The target is the bacterial pilus assembly protein HicB: MNSKHQKTLQAVFAKPISATIEWRRIELLLIGIGCQCVEGEGSRVSFLMNCHRLDLHRPHPGKEAKRYQVKDVQSFLVLIGVKP

The starting binder is a nanobody, numbered sequentially along its chain: QVQLQESGGGLVQPGGSLRLSCAASGSTLKIYASGWYRQTPGNQRELVATIFGAGFPFYADSLKGRFTISRENAENTVYLQMNSLKPEDTAIYYCKYVFERRRGRFDQYWGQGTQVTVSS

Folding the sequences together gives this model.
């Protein structure tokens, strides 16, 4: 299965940590998995899954998630039970 | 308004099977994803499985191989086939639908929950 969501999930778990993943793909993956997306002030955004919370900043002006954000997304996915 | 009808829960012996279903009505919006979650007393609701509108499923790692999610597009119904059930699978199972209102905007709805009890 080579869906965009599967590719995004695989990319988030890539070694070494990727710097080329488009931020929008991460948002769409997390929403589809069931996370609530909550807008904060400025570029702040939170993803909520039950008691688990991931706080991030949308990249600006670029479109790619930074490596530390991808690591945080990876850790959050493991915490909520999602692996490639 | 969106309505979710869950069914298929109940009491089953260890090693048994159940098939949960959740039909969505009251919306003309495209289904982005739908899935199943479960909750035991004193614990947080946890992901079981979700399936995207294109039919791609995701499973909680601990449940791979025993549970299968599927969707019937013509009826806007998502199913969870649960096999080889164990007492630790006892929980309230909730369905959830995510609809795309417009690009980048989503509405999410939870079912009321259905009890699954695995006991001899």
């Amino acid at each position: 299965m080579n869906s965009k969501h599967q590719k995004t999930l695989q990319a988030v778990f890539a070694k070494p940590i990727s710097a080329t993943i488009e931020w929008r793909r991460i948002e769409l993956l997390l929403i589809g998995i069931g996370c609530q997306c909550v807008e904060g002030e400025g570029s702040r955004v939170s993803f909520l899954m039950n008691c688990h919370r991931l706080d991030l900043h949308r990249p600006h002006p670029g479109k790619e998630a930074k490596r530390y954000q991808v690591k945080d997304v990876q850790s959050f996915l493991v915490l909520i039970g999602v692996k490639p | 308004q969106v309505q979710l009808q869950e069914s298929g829960g109940g009491l089953v012996q260890p090693g048994g099977s159940l098939r949960l279903s959740c039909a969505a009505s009251g919306s003309t919006l495209k289904i982005y994803a739908s899935g199943w979650y479960r909750q035991t007393p004193g614990n947080q609701r946890e992901l079981v499985a979700t399936i995207f509108g294109a039919g791609f499923p995701f499973y909680a790692d601990s449940l791979k191989g025993r549970f299968t999610i599927s969707r019937e597009n013509a009826e806007n119904t998502v199913y969870l086939q649960m096999n080889s059930l164990k007492p630790e699978d006892t929980a309230i199972y909730y369905c959830k639908y995510v609809f795309e209102r417009r690009r980048g905007r989503f509405d999410q709805y939870w079912g009321q929950g259905t009890q699954v009890t695995v006991s001899s």

All structures and binding outcomes here come from computation, not from experiment.

Problem: The first trial is Y32F/T50K/Y59H. In CDR1, Tyr32 hydrogen-bonds to the target's His5 and Leu28 backbone and lies against Leu28, Ile31 and Gly32. In CDR2, Thr50 hydrogen-bonds to the target's Gly32 backbone and touches Ile33, while Tyr59 grazes Gly81. What happens?

Solution: The modelled interface deteriorates, and the binder cannot be placed reliably. Losing the Tyr32 hydroxyl or crowding in a lysine could be responsible, but the mutations cannot be separated.

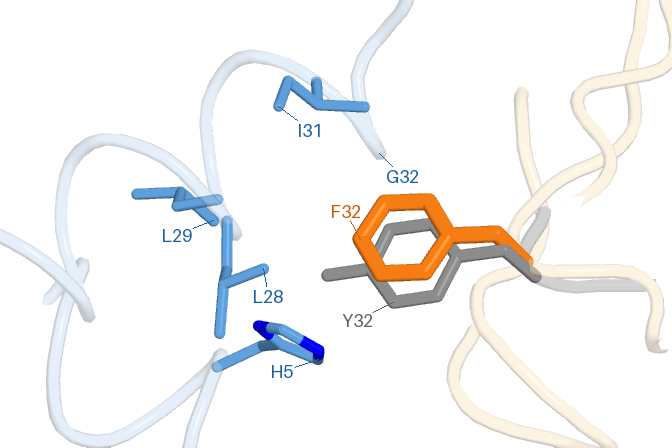
Y32F, overlaid on the earlier pose near target His5, Leu28 and Gly32, with the old side chain gray, the new one orange and target residues blue. Throughout, dashed lines are the polar contacts of just the one model drawn; a bond that most other predictions lack is treated as absent in the text.

Problem: Phe58 in CDR2 rests against the target's His5, Leu9 and Leu29. How does F58Y fare?

Solution: It is computed to be unfavorable, with no dependable binding geometry. The added hydroxyl probably brings bulk and polarity to a largely nonpolar patch.

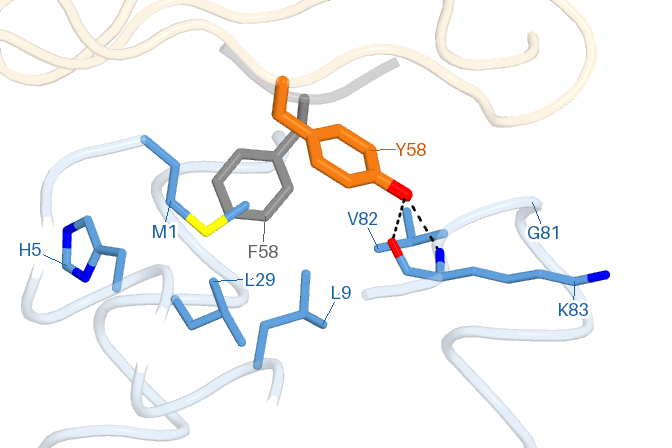
F58Y with target His5, Leu9, Leu29 and Val82.

Problem: Y32D/F56L/K96R changes Tyr32 again, along with CDR2's Phe56, which contacts the target's Met1, Ser3 and Gln6, and CDR3's Lys96, which hydrogen-bonds to the target's Gly34 backbone. What is the effect?

Solution: The combination is computed to be unfavorable and leaves the binder's position uncertain. Aspartate seems a poor substitute for a ring lying against nonpolar residues, though either other mutation may contribute.

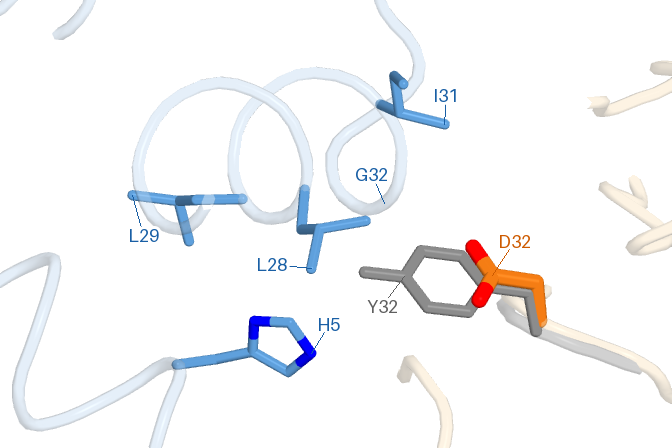
Y32D, overlaid on the earlier pose near target His5, Leu28 and Ile31.

Problem: Ala33 in CDR1 sits against the target's Gly32, Thr50 bonds to that glycine's backbone, and Gly104 in CDR3 skims the target's Arg24. What does A33Y/T50D/G104I do?

Solution: The modelled interface deteriorates, and no trustworthy complex emerges. Tyrosine may be too large, and aspartate cannot normally donate a hydrogen bond to a backbone carbonyl, but neither is tested alone.

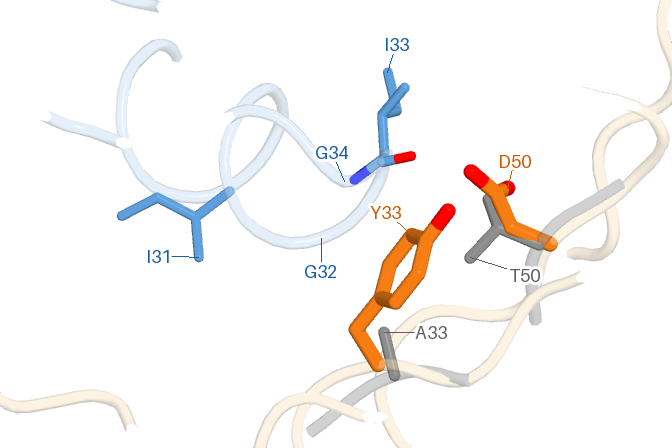
T50D and A33Y, overlaid on the earlier pose near target Gly32 and Ile33.

Problem: F58I replaces the ring that meets the target's His5, Leu9 and Leu29 with a branched aliphatic side chain. How does the interface respond?

Solution: The modelled interface improves greatly, and this becomes the baseline. Ile58 keeps the target's Leu9 and exchanges His5 and Leu29 for Ile33 and Val82. The binder's Lys64 also gains a hydrogen bond to the target's Lys83 backbone. Taken with the tyrosine result, this suggests that a compact hydrophobe fits the patch better than a ring.

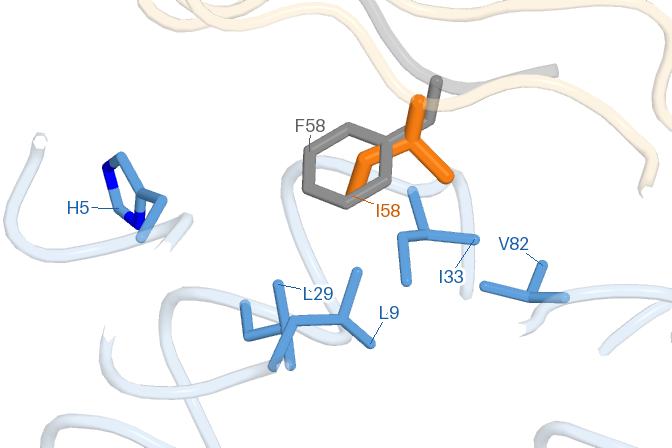
F58I with target Leu9, Ile33 and Val82.

Problem: Gln108 in CDR3 hydrogen-bonds to the backbone of the target's Cys35. What follows from Q108H?

Solution: The mutation is computed to be favorable and joins the baseline. His108 gives up that bond and lies against Gln36, on a target strand. Contact with the flat ring may be worth more than the flexible glutamine's bond.

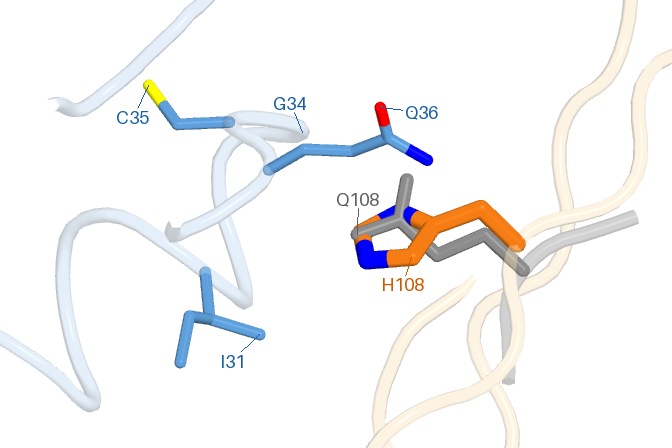
Q108H with target Cys35 and Gln36.

Problem: Val98 in CDR3 only just reaches the target's Ile31. What does V98I change?

Solution: The modelled interface improves, so Ile98 is carried forward. It makes fuller contact with the target's Ile31 and reaches Gly32. The extra carbon probably fills a gap beside that helix.

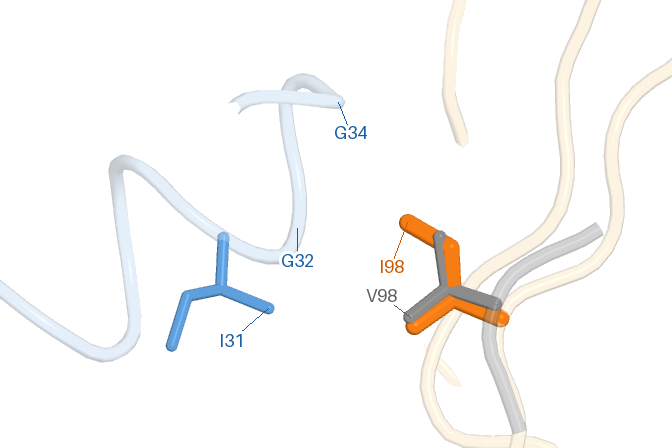
V98I with target Ile31 and Gly32.

Problem: Ala54 in CDR2 has no lasting contact with the target. How does A54D compare with the baseline?

Solution: It is computed to be strongly unfavorable. Asp54 hydrogen-bonds to the target's Ser3, Phe56 also touches Ser3, and His108 bonds to the target's Gln36, while the binder's Lys64 loses its bond to Lys83. These contacts do not readily explain so large a setback.

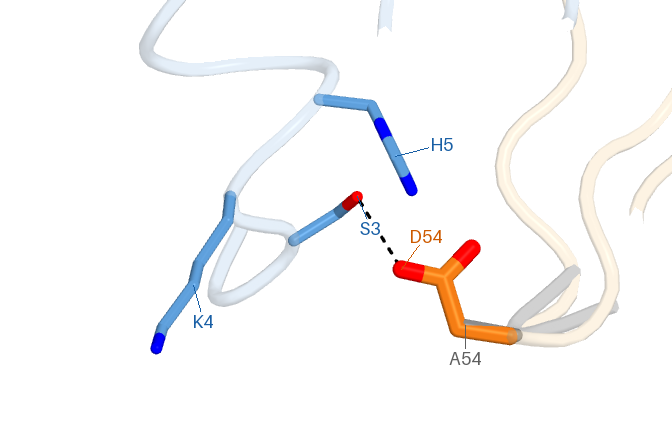
A54D with target Ser3, Lys4 and His5.

Problem: In the baseline, Tyr32 lies against the target's His5, Leu28, Ile31 and Gly32 and hydrogen-bonds to the Leu28 backbone. What comes of Y32N?

Solution: The modelled interface deteriorates sharply. Asn32 only brushes the target's Ile31 and Gly32, and the Lys64 bond disappears, although His108 gains one to the target's Gln36. Asparagine is probably too short to supply either the ring's surface or the hydroxyl's reach.

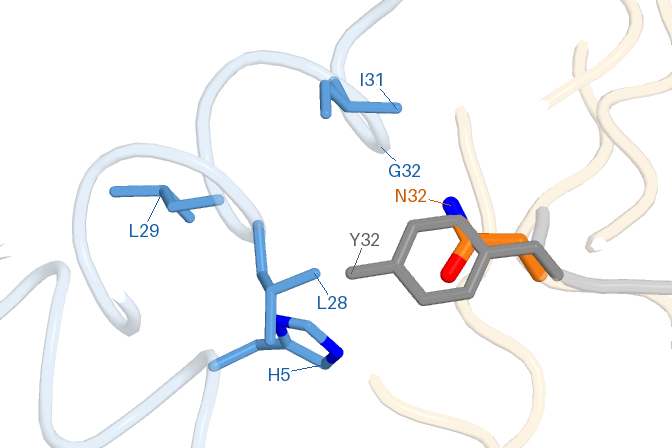
Y32N with target His5, Leu28, Ile31 and Gly32.

Problem: Arg103 in CDR3 makes no persistent target contact. What is the result of R103Y?

Solution: The mutation is computed to be about neutral, and the baseline stands. Tyr103 does not engage the target either, so the position appears to lie outside the interface.

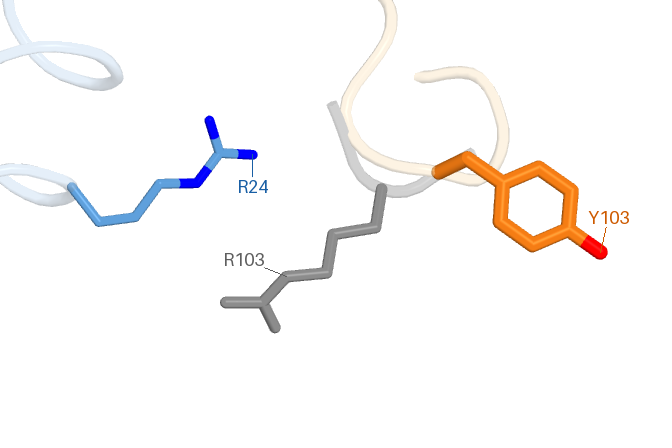
R103Y with target Arg24.

Problem: Y32E/F52E/F56I replaces Tyr32 and two CDR2 rings: Phe52, against the target's His5, Leu29 and Gly32, and Phe56, now against His5 and Gln6. How does this trial turn out?

Solution: The modelled interface deteriorates severely, leaving no credible placement. Two negative charges beside a mostly nonpolar helix are a plausible cause, though each mutation's share is unknown.

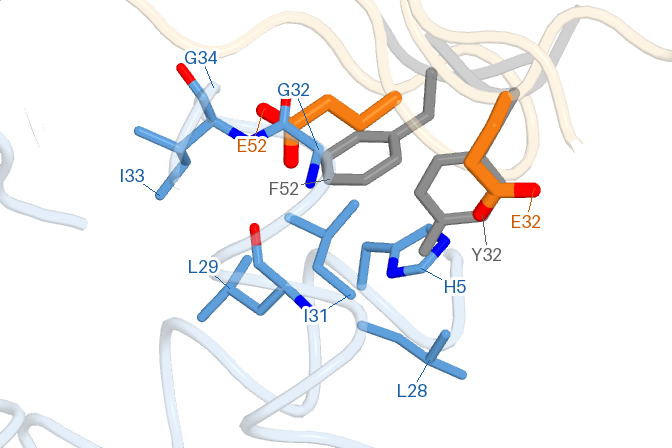
Y32E and F52E, overlaid on the earlier pose near target His5, Leu29 and Gly32.

Problem: The binder's Ala33 touches the target's Gly32. What happens with A33N?

Solution: This is computed to be highly unfavorable. Asn33 keeps the contact and adds a hydrogen bond to the glycine's backbone, but Tyr32 loses the target's Ile31 and the Lys64 bond goes. A side chain larger than alanine may push neighboring residues out of place, which would also fit the trial containing A33Y.

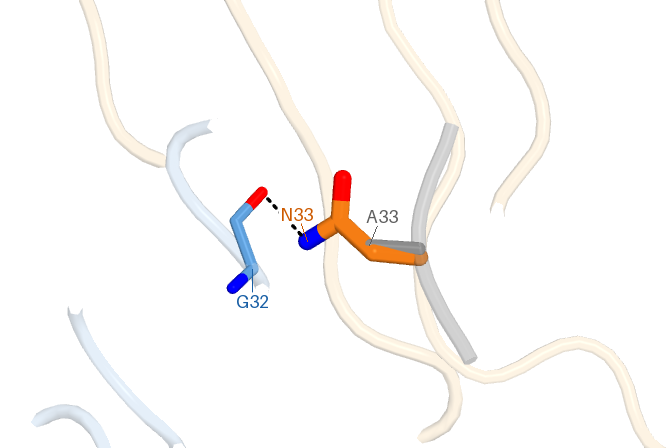
A33N with target Gly32.

Problem: Arg105 in CDR3 has no stable partner on the target. What does R105G do?

Solution: The modelled interface is essentially unchanged, and the baseline keeps arginine. Gly105 has no lasting contact either, suggesting that this side chain contributes little.

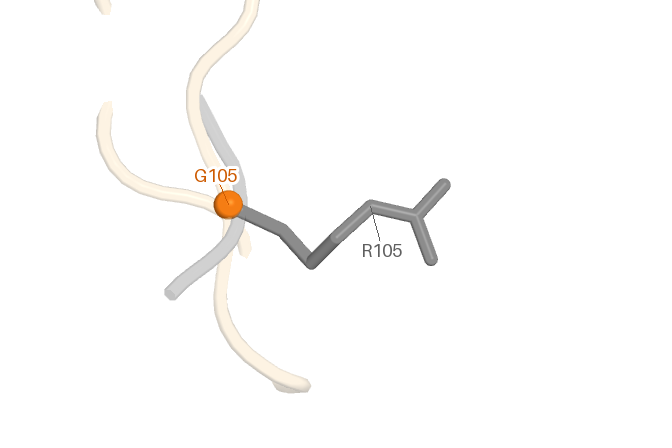
R105G, with no target residue near enough to draw.

Problem: K96D/I98Q/G104L alters three CDR3 residues. Lys96 bonds to the target's Gly34 backbone, Ile98 contacts Ile31 and Gly32, and Gly104 grazes Arg24. What is the outcome?

Solution: The set is computed to be very unfavorable, and the binder has no reliable position. Aspartate removes a hydrogen-bond donor and glutamine makes a nonpolar contact polar. Either could matter, as could the leucine.

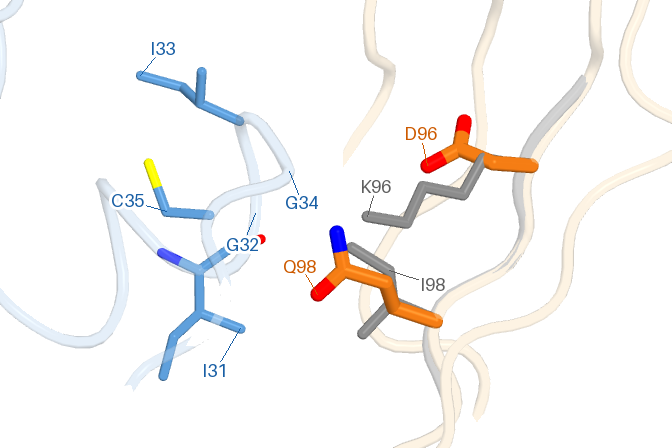
I98Q and K96D, overlaid on the earlier pose near target Ile31, Gly32 and Gly34.

Problem: I98P changes only the CDR3 residue lying against the target's Ile31 and Gly32. How does it fare?

Solution: The modelled interface deteriorates drastically, with no convincing complex. Proline has less reach than isoleucine and lacks a backbone NH, so it may both lose the contact and distort the base of CDR3.

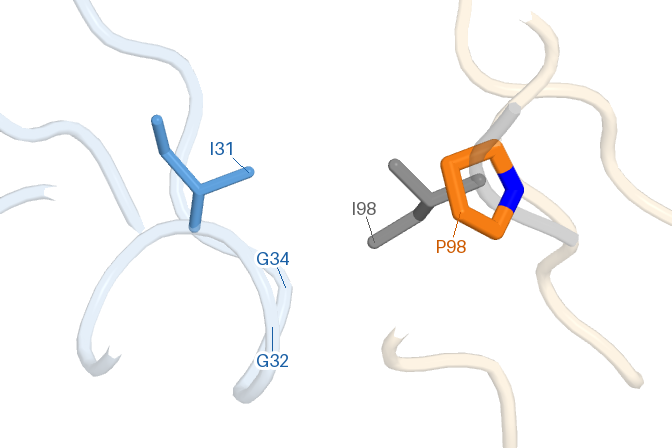
I98P, overlaid on the earlier pose near target Ile31 and Gly32.

Problem: F52M/A54D/Y59H lies wholly in CDR2. Phe52 contacts the target's His5, Leu29 and Gly32, Ala54 has no regular partner, and Tyr59 skims Gly81. What happens?

Solution: The modelled interface improves, and all three mutations enter the baseline. Met52 keeps the target's His5 and Gly32 and trades Leu29 for Ile33. Asp54 hydrogen-bonds to the target's Ser3, which Phe56 also touches, and His59 still only skims Gly81. Ile98 loses the target's Gly32, and the Lys64 bond is lost, so that bond is not required for a gain.

Flexible methionine may let the loop accommodate Asp54, but no single mutation can be credited. A54D is strongly unfavorable alone and Y59H appears in an unfavorable set, so context seems to matter.

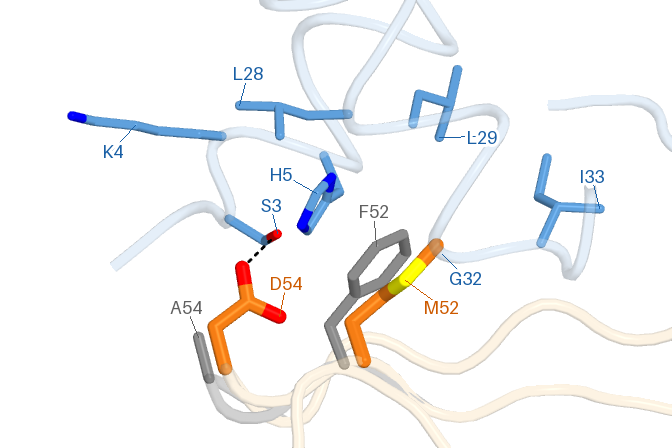
F52M and A54D with target Ser3, His5, Gly32 and Ile33.

The best design carries F52M/A54D/F58I/Y59H/V98I/Q108H. It is predicted to bind far better than the start, and its interface is modelled with confidence: QVQLQESGGGLVQPGGSLRLSCAASGSTLKIYASGWYRQTPGNQRELVATIMGDGFPIHADSLKGRFTISRENAENTVYLQMNSLKPEDTAIYYCKYIFERRRGRFDHYWGQGTQVTVSS

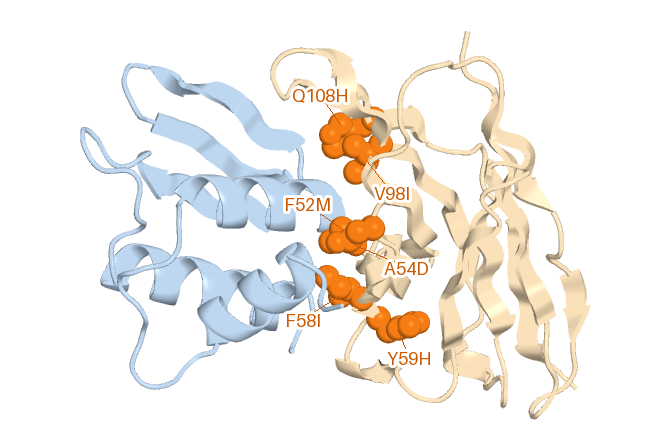
The final complex, with the target pale blue, the binder pale orange and side chains that differ from the start as orange spheres.

The predictions favor a close, mostly nonpolar fit around the target helix spanning Leu28 to Ile33. On the binder, that means tyrosine at 32, a small alanine at 33, phenylalanine at 106 and isoleucine at 98. Position 58 prefers isoleucine to a ring, facing the target's Ile33 and Val82, while Phe56 covers the target's N-terminal helix. Histidine suits position 108, beside the target's Gln36, and Met52 and Asp54 are supported only together with His59.

The best model also retains hydrogen bonds to the target's backbone, from Tyr32 to Leu28, Tyr37 to Ile33, Arg45 to Asn50, Thr50 to Gly32, Asp61 to Gly81 and Lys96 to Gly34, though the trials do not isolate their value. The substitutions tried at binder positions 103 and 105 make little difference.

The predictions argue against short polar or acidic residues at 32, larger residues at 33, tyrosine at 58, proline at 98 and aspartate at 54 on its own. On this target, a new hydrogen bond alone is a poor guide to predicted binding.